Review of a nanobody against the N-terminal domain of an Mrr-like restriction system protein

The target is the Mrr-like N-terminal domain-containing protein of a bacterial restriction system, and the binder is a nanobody. Residues are numbered sequentially along each chain as shown.

Target sequence: MKTKRALTDWVLEALKALGGTGMPEQVGKYIWEHHQAELESSDSLFYTWQYDIRWAVKKLRDAGKIAPGEQNRTGKPWVLVQPGRTRR

Starting nanobody sequence: DVQLVESGGGSVQAGGSLRLSCAASGRISRSNVLAWFRQAPGKEREFVVAISRSRSKTSYADSVKGRFTISVDNAKDTVYLQMNSLKPEDTAVYYCAAYPLGGDDFLLSFYWGLGTQVTVSS

In silico complex, binder last:
Amino acid sequence: MKTKRALTDWVLEALKALGGTGMPEQVGKYIWEHHQAELESSDSLFYTWQYDIRWAVKKLRDAGKIAPGEQNRTGKPWVLVQPGRTRR
Amino acid sequence: DVQLVESGGGSVQAGGSLRLSCAASGRISRSNVLAWFRQAPGKEREFVVAISRSRSKTSYADSVKGRFTISVDNAKDTVYLQMNSLKPEDTAVYYCAAYPLGGDDFLLSFYWGLGTQVTVSS
């Protein structure tokens, strides 16, 4: 049974498949298309995943895996942080 | 567009009960999930319970199982939350939500009510 923690893995998977950048709608579509069976076999995650994806993105941003940006802004993509980039 | 309006909130002592209502100002598809979320001060909004009429399935957060019961009056497009054995930890603004299960409208058809305050004193 999957929990909302699986969403962090699935968001990363989706963004990688989208070339490193994706709109929230594209990421959501990818997760539904590739992990629908796992969502449907879950208990609460089946009902909450569309809301909980925001939590997952926040966790990935806090971990430095998704670029900083404004949450829930219409028209803003989620962007993977590329390994090896040095910030000054 | 669908508007959701919660009512029935208030203050109650621990161990008490409240019944929340959520009325829709338009038609809600039977394929939509009907859900309750809550948000306590300083915390992120969290899932409480959801029901799918099309799948005849209900799911509760672990923290409310056995104490809270969701129900739907199909004729009125109204969803209810019966909250029994209330604890101070249940203090929050409770939000009603309606949304599709997956599909092309991801995030675009997620409707929220304005919320109703529930306060449980010890």
């Amino acid at each position: 049974m999957k929990t909302k923690r699986a969403l962090t893995d699935w968001v990363l998977e989706a963004l990688k498949a989208l070339g490193g950048t994706g709109m929230p709608e594209q990421v959501g579509k990818y997760i539904w298309e590739h992990h629908q069976a796992e969502l449907e076999s879950s208990d609460s995650l089946f009902y909450t995943w569309q809301y909980d994806i925001r939590w997952a993105v926040k966790k990935l941003r806090d971990a430095g895996k998704i670029a900083p940006g404004e949450q829930n802004r219409t028209g803003k993509p989620w962007v993977l942080v590329q390994p090896g980039r040095t910030r000054r | 567009d669908v508007q959701l309006v919660e009512s029935g909130g208030g203050s109650v002592q621990a161990g008490g009960s409240l019944r929340l209502s959520c009325a829709a100002s338009g038609r809600i598809s039977r394929s939509n999930v009907l859900a309750w979320f809550r948000q306590a001060p300083g915390k992120e909004r969290e899932f409480v319970v959801a029901i799918s009429r099309s799948r005849s399935k209900t799911s509760y957060a672990d923290s409310v199982k056995g104490r809270f019961t969701i129900s739907v009056d199909n004729a009125k497009d109204t969803v209810y939350l019966q909250m029994n054995s209330l604890k101070p930890e249940d203090t929050a603004v409770y939000y009603c939500a309606a949304y599709p299960l997956g599909g092309d409208d991801f995030l675009l058809s997620f409707y929220w009510g304005l919320g109703t305050q529930v306060t449980v004193s010890s």

Every structure and outcome described here is computed, and none has been tested at the bench.

The first candidate carries Y99N + L107T, both in CDR3. In the starting design, Y99 packs on the target's Y47 and its side chain hydrogen-bonds to that residue's backbone, while L107 makes only light contact with the target's P24, Q50 and R54. The pair is predicted to be damaging, so the starting design remains the running best. The model gives no trustworthy placement for the new complex, so new contacts cannot be read. Asparagine has no aromatic ring to offer Y47, which may be part of the problem.

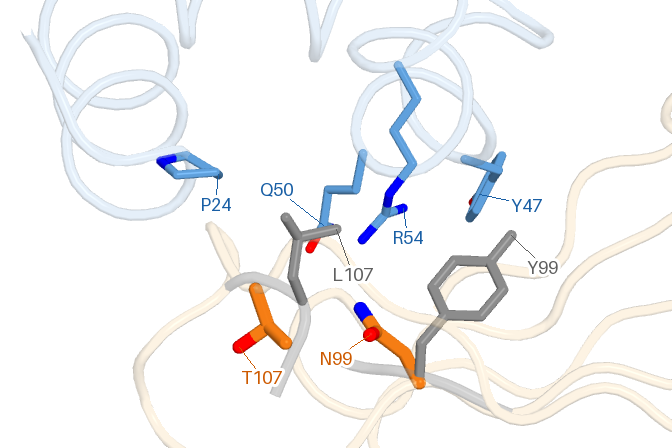
Close-up of Y99N + L107T with the target's P24, Y47, Q50 and R54; the old side chains are gray, the new ones orange and the target's residues blue. Only one of the repeated predictions is pictured each time, with dashes for its possible hydrogen bonds; the text counts only contacts that most of the models share.

The next candidate combines T58S in CDR2 with Y99K, G103L and L108D in CDR3. Y99 holds Y47 as before; T58, G103 and L108 only graze the target, at Y47, W32 and E25 respectively. This set too is predicted to be damaging and is dropped. Its pose is again too uncertain to interpret. One plausible contributor is L108D, which would bring a negative charge towards the target's acidic E25, but the four edits cannot be separated.

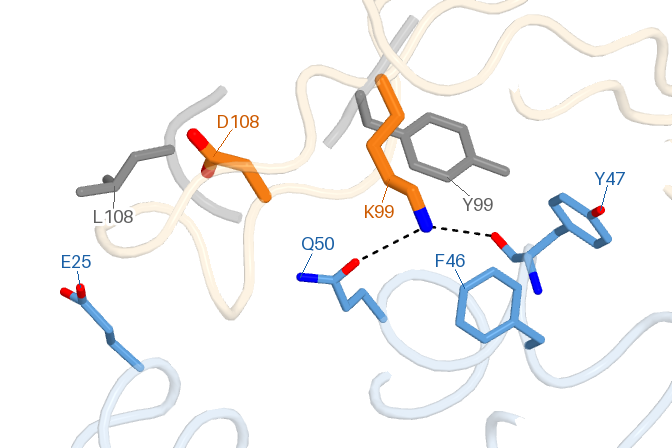
Close-up of Y99K and L108D with the target's E25, F46, Y47 and Q50.

S52L + P100Y + L101I comes next. S52, in CDR2, packs on the target's Y47. In CDR3, P100 makes a backbone hydrogen bond to Q50, and L101 packs on F46 and Y47. The candidate is predicted to be advantageous, and all three edits are carried forward. I101 keeps its predecessor's contacts and adds W32, Y100 keeps the backbone bond, and L52 touches Y47 only lightly. F106 gains a backbone hydrogen bond to Q50 but leaves P24, and R55 loses both its salt bridge with E40 and its packing on F46. The added contact between greasy I101 and aromatic W32 probably helps, though no edit is tested alone.

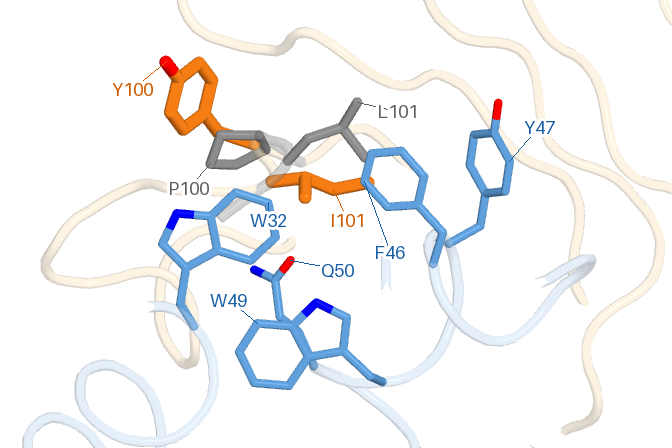
Close-up of P100Y and L101I with the target's W32, F46, Y47, W49 and Q50.

On this new running best, a candidate tries S59R + Y99V + Y100L + I101P. S59, in CDR2, hydrogen-bonds to the target's D43 and packs on Y47; Y99 grips Y47, Y100 bonds to Q50 through its backbone, and I101 packs on W32, F46 and Y47. The result is predicted to be strongly damaging, and none of the edits is kept. With no reliable pose, the contacts offer no explanation. Valine has neither the ring nor the polar group of Y99, a likely but unisolated cost.

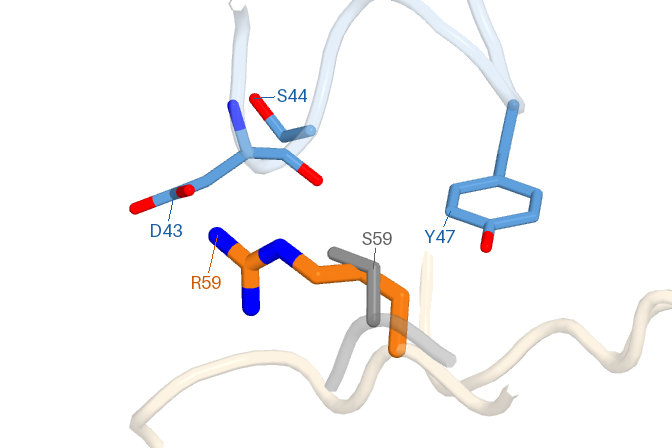
Close-up of S59R with the target's D43, S44 and Y47.

T58M + S109R touches quieter ground. T58 only brushes the target's Y47, and S109, late in CDR3, has no steady contact. The pair is predicted to be tolerated, with no clear change, and is not carried forward. M58 still brushes Y47 and R109 still reaches nothing. Elsewhere L108 now packs on Q50, while F106 loses its backbone hydrogen bond there and D104 sits near the like-charged E33. The small effect fits two positions that contribute little contact.

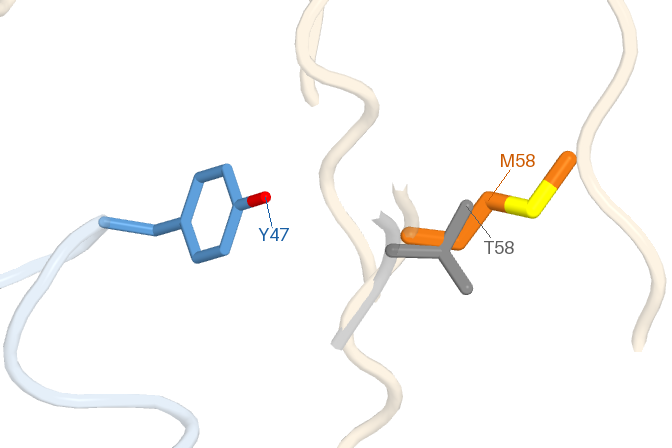
Close-up of T58M with the target's Y47.

Another CDR3 candidate joins Y99I + I101T + G102F + S109Q. Y99 and I101 make the contacts already described, G102 lightly touches the target's W32 and Q50, and S109 is free of the target. The set is predicted to be strongly damaging, and the running best stands. The pose is not dependable enough to show what replaces the old contacts. Threonine is more polar than isoleucine and so is probably a poorer match for W32 and F46, but the other edits may matter as much.

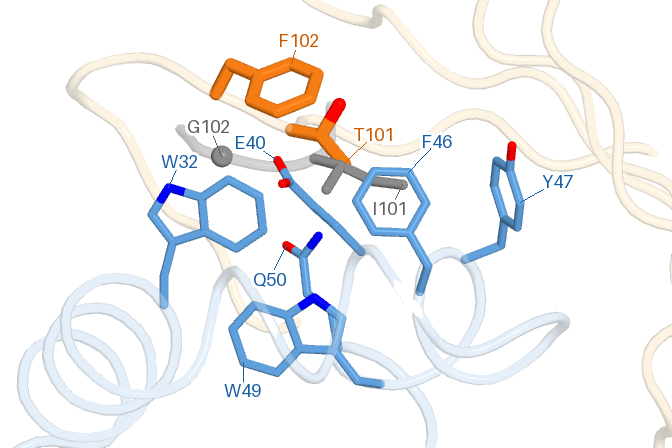
Close-up of I101T and G102F with the target's W32, E40, F46, Y47, W49 and Q50.

K57R + D104R + F106G + F110G spans CDR2 and CDR3. K57 lightly touches the target's Y47, and D104 has no steady contact. F106 packs on G28, K29, W49 and Q50 and makes a backbone hydrogen bond to Q50; F110 packs on Q50 and Y51. Together the edits are predicted to be tolerated, about level with the running best, and are set aside. R57 packs on F46 and Y47, its side chain hydrogen-bonds to the backbones of E40 and S42, and its own backbone bonds to Y47. G106 retains only slight contact and G110 none, while R104 grazes E25 and K29. The new arginine contacts may offset the lost aromatic ones.

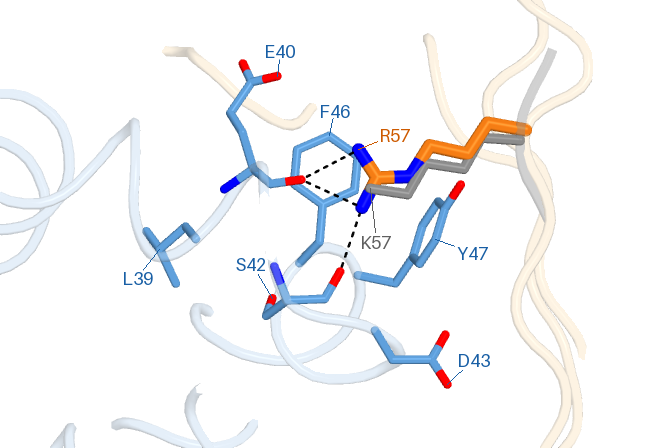
Close-up of K57R with the target's L39, E40, S42, D43, F46 and Y47.

A simpler candidate pairs K57R with R53Q, also in CDR2. K57 is still only lightly in touch with the target's Y47, and R53 has no steady contact. The pair is predicted to be advantageous, and both edits join the running best. R57 makes the same hydrogen bonds and packing as in the previous candidate and adds a salt bridge with E40. R55 regains its own salt bridge with E40, and L52 packs on F46 and makes a backbone hydrogen bond to Y47. Q53 touches nothing, so the gain more likely comes from R57, whose positive charge suits acidic E40.

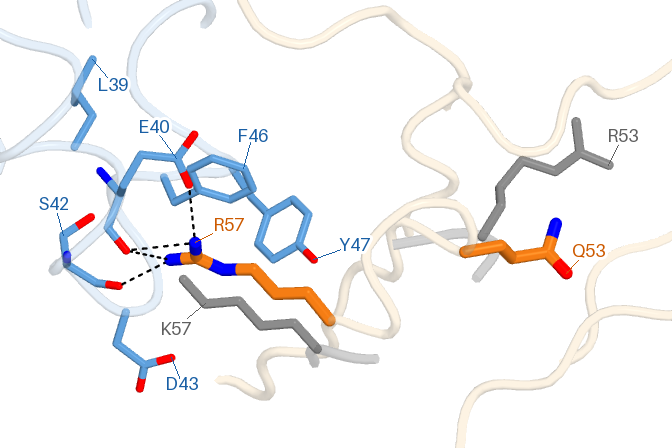
Close-up of R53Q and K57R with the target's L39, E40, S42, D43, F46 and Y47.

R57S + T58S + D104S then revisits these loops. R57 has the network just described, T58 brushes the target's Y47, and D104 now forms a salt bridge with K29. The candidate is predicted to be damaging and goes no further. S57 keeps one hydrogen bond to Y47, S58 still brushes that residue, and S104 reaches nothing. L52 also loses its contacts with Y47. Small, uncharged serine cannot replace the salt bridge of R57, a possible reason for the loss, though three edits are mixed here.

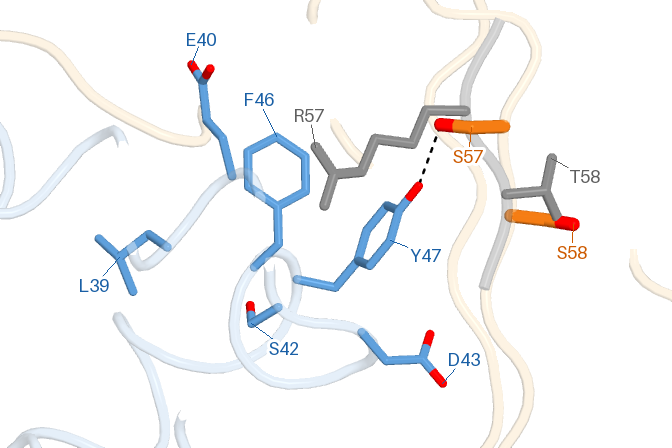
Close-up of R57S and T58S with the target's L39, E40, S42, D43, F46 and Y47.

The same arginine changes again in R57N + L108N, where L108 has no steady contact at the outset. This candidate is predicted to be tolerated, with no clear difference, and the running best is unchanged. N57 packs on the target's Y47 and hydrogen-bonds to it through both backbone and side chain, but gives up E40, S42 and F46. N108 gains a hydrogen bond to R54, and L107 packs on I53, while L52 loses its backbone bond to Y47. Polar asparagine retains some hydrogen bonding at 57, and the new contacts in CDR3 may make up part of the rest.

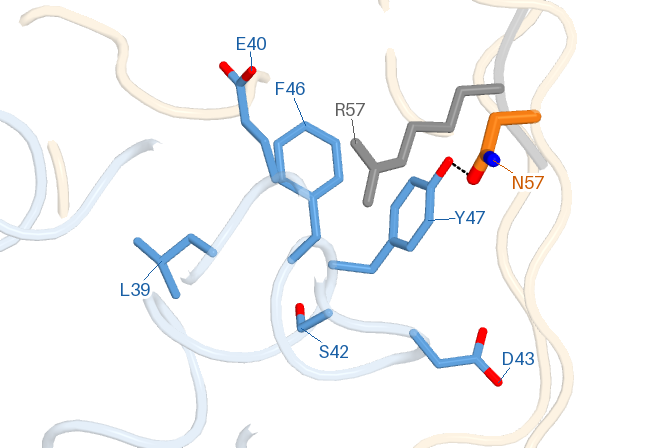
Close-up of R57N with the target's L39, E40, S42, D43, F46 and Y47.

S56D + D104R + D105N + L108S changes one CDR2 residue and three in CDR3. Only D104 has a firm contact beforehand, its salt bridge with the target's K29; S56, D105 and L108 have none. The set is predicted to be advantageous, and all four edits are carried forward. R104 loses the salt bridge and D56 touches nothing, while N105 and S108 lightly meet Q50 and E25. F106 now also packs on K29 and W32, and L107 makes a backbone hydrogen bond to Q50. The direct contacts of the edited residues do not explain the gain; better placement of F106 and L107 is a possible, unproven cause.

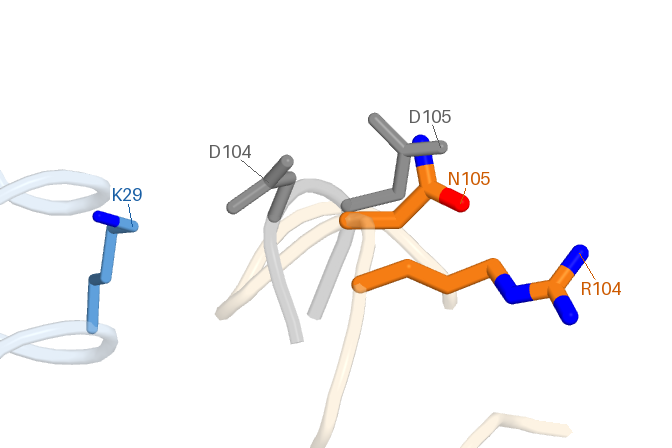
Close-up of D104R and D105N with the target's K29.

L52N + G102V + F110I is tried on the updated design. L52 packs on the target's F46 and Y47 and has a backbone hydrogen bond to Y47, G102 lightly touches W32 and Q50, and F110 packs on Q50 and Y51. The candidate is predicted to be strongly damaging and is discarded. N52 keeps its backbone bond and its packing on Y47 but loses F46. V102 packs on W32, I110 holds only Y51, and R55 loses its salt bridge with E40. Polar asparagine is probably a weaker partner for F46, but the separate costs are unknown.

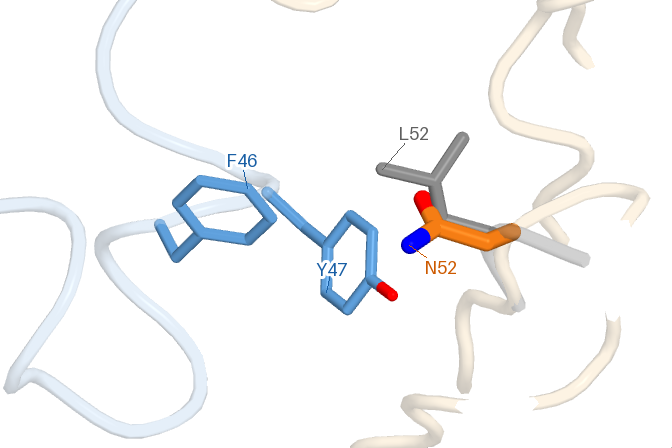
Close-up of L52N with the target's F46 and Y47.

In CDR3, Y99H + G103D + L107N replaces a tyrosine that grips the target's Y47, a glycine that grazes W32, and a leucine that packs on P24, Q50, I53 and W78 with a backbone hydrogen bond to Q50. Together they are predicted to be strongly damaging, and all three are rejected. H99 keeps the side-chain hydrogen bond to the backbone of Y47 but not the packing. D103 has no steady contact, and N107 only brushes E25 and Q50. Polar asparagine is likely a poor substitute for leucine beside P24, I53 and W78.

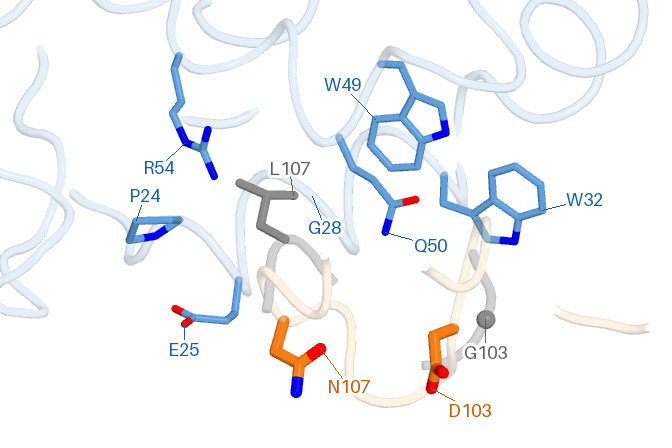
Close-up of G103D and L107N with the target's P24, E25, G28, W32, W49, Q50 and R54.

R55K + Y100N + I101L + F110G follows. R55 forms a salt bridge with the target's E40, and Y100 bonds to Q50 through its backbone. I101 packs on W32, F46 and Y47 and makes backbone hydrogen bonds to W49 and Q50; F110 packs on Q50 and Y51. The combination is predicted to be strongly damaging, so the running best keeps its own residues. K55 retains the salt bridge and N100 the backbone bond. L101, however, loses Y47 and both backbone bonds, G110 has no contact, and R57 loses its salt bridge with E40. Glycine has no side chain to replace the ring of F110, which may account for some of the harm.

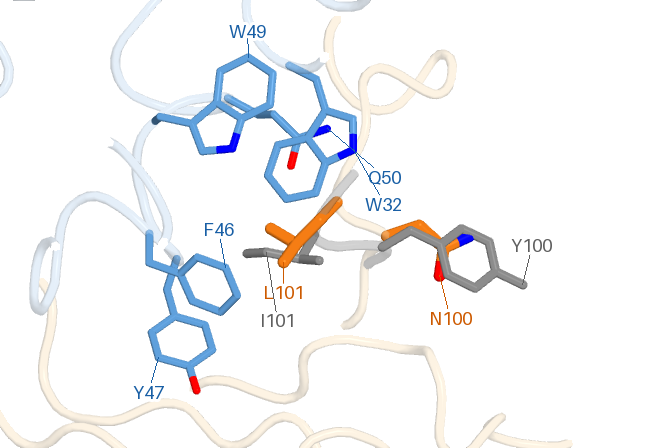
Close-up of Y100N and I101L with the target's W32, F46, Y47, W49 and Q50.

Attention returns to CDR2 with I51K + S59H. I51 lightly touches the target's Y47; S59 hydrogen-bonds to D43 and S44 and packs on D43 and Y47. The pair is predicted to be damaging and is not adopted. K51 has no steady contact. H59 packs on D43, S44 and Y47 but makes no hydrogen bond, and L52 loses both its contacts with Y47. The larger side chain at 59 may disturb a spot that suits small, polar serine, although I51K could contribute too.

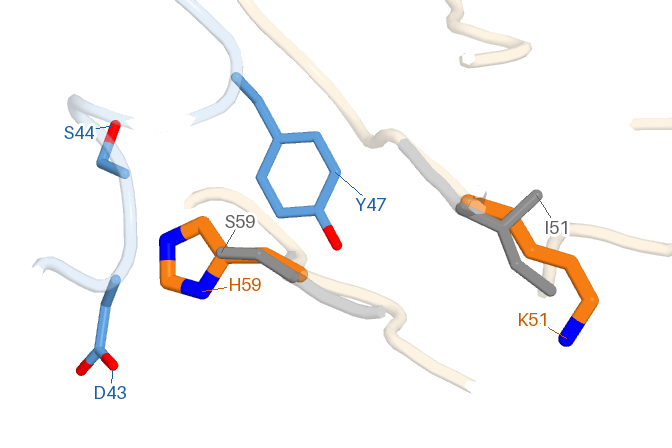
Close-up of I51K and S59H with the target's D43, S44 and Y47.

R57A + G103N pairs the CDR2 arginine, with its bonds to the target's E40, S42 and Y47 and its packing on F46 and Y47, with a glycine that only grazes W32. The candidate is predicted to be strongly damaging, and neither edit is retained. A57 barely meets Y47, N103 still grazes W32, and L52 again loses its contacts with Y47. Alanine has neither charge nor a polar group with which to replace arginine's side-chain bonds, the likeliest reading given how little changes at 103.

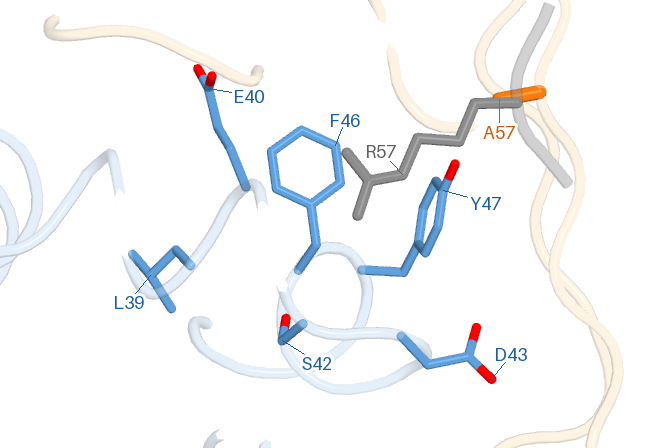
Close-up of R57A with the target's L39, E40, S42, D43, F46 and Y47.

I51L + S59Y + L107R revisits three positions: I51 brushing the target's Y47, S59 bonded to D43 and S44, and L107 set against P24, Q50, I53 and W78. It is predicted to be strongly damaging, and the running best holds. Y59 packs on D43, S44 and Y47 without the hydrogen bonds, L51 has no steady contact, and R107 loses every contact L107 had. A charged arginine is probably ill suited to the greasy surroundings of L107, though the other two edits may add to the loss.

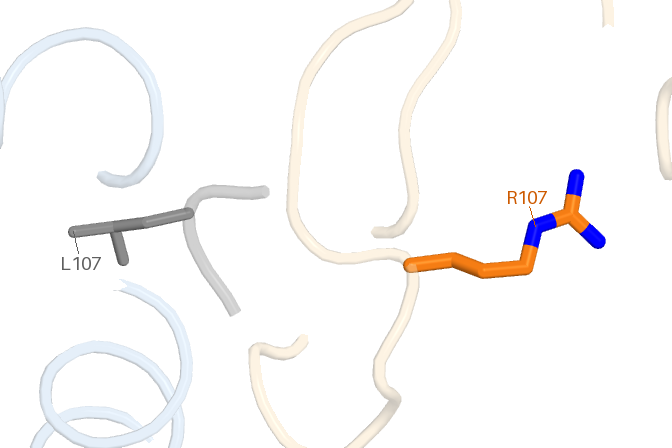
Close-up of L107R, with the old binder laid onto the new pose and no target residue close enough to be drawn.

Y99M + I101G changes two CDR3 residues that both pack on the target's Y47. Y99 also hydrogen-bonds to that residue's backbone, while I101 reaches W32 and F46 and makes backbone bonds to W49 and Q50. The pair is predicted to be strongly damaging, and neither edit is taken up. No reliable pose is available, so the lost contacts cannot be traced. Glycine removes the greasy side chain of I101, and methionine the ring of Y99; either could plausibly hurt.

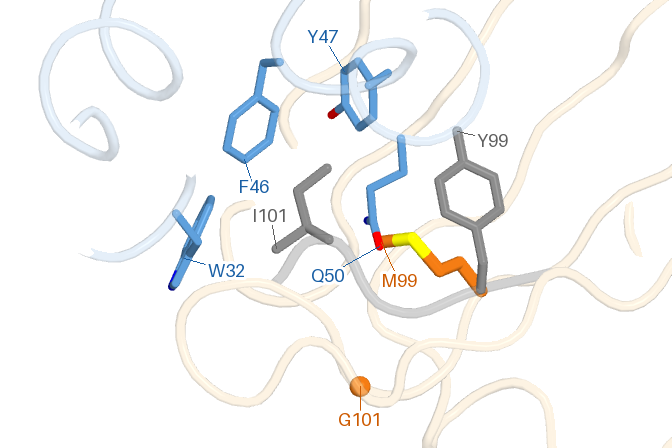
Close-up of Y99M and I101G, with the variant laid onto the earlier design's pose and the target's W32, F46, Y47 and Q50 drawn.

The best design overall is therefore the running best that has stood since S56D + D104R + D105N + L108S. It combines those edits with S52L, R53Q, K57R, P100Y and L101I, and is predicted to be strongly advantageous over the starting design. Confidence in its modelled interface is only moderate.

Final nanobody sequence: DVQLVESGGGSVQAGGSLRLSCAASGRISRSNVLAWFRQAPGKEREFVVAILQSRDRTSYADSVKGRFTISVDNAKDTVYLQMNSLKPEDTAVYYCAAYYIGGRNFLSSFYWGLGTQVTVSS

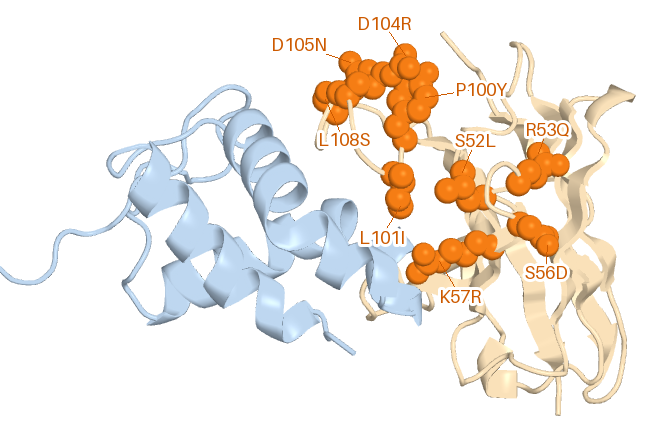
The whole final complex, with the target in pale blue, the binder in pale orange and the side chains that differ from the start as orange spheres.

What this target appears to want is a binder built around its Y47, with charge for the acidic residues beside it and greasy side chains for the surface around W32, F46, I53 and W78. The predictions favor keeping tyrosine at 99: every candidate that replaces it, with N, K, V, I, H or M, fares worse, though always alongside other edits. Isoleucine at 101 is also favored, with P, T, L and G all appearing in losing sets.

In CDR2, arginine at 57 suits E40 and F46. Asparagine is tolerated there in one pairing, while serine and alanine appear in damaging ones. R55 and K65 supply further positive charge, to E40 and D43. Position 59 favors a small polar serine, since R, H and Y all come in losing candidates. Leucine at 52 fits F46 and Y47, and its one replacement, asparagine, is in a failed set.

Position 107 calls for a greasy side chain, and T, N and R there all accompany losses. Aromatic residues at 106 and 110 look useful, but the evidence is mixed: glycine at both is tolerated alongside K57R, whereas glycine or isoleucine at 110 appears in later failures. The framework residues F37, R45 and W112 pack on the target's Y51 and are never varied, so their importance is untested.

The loop edges allow more freedom. Position 108 accepts serine or asparagine in some sets, but an acid near E25 is best avoided. Arginine at 104 belongs to the best design despite losing a salt bridge, so a single contact is a weak guide. Replacements of G102 and G103 occur only in losing candidates, which makes glycine the cautious choice. Since nearly all of these edits were tested in groups, single changes at 57, 99, 101 and 107 would be the most informative next step.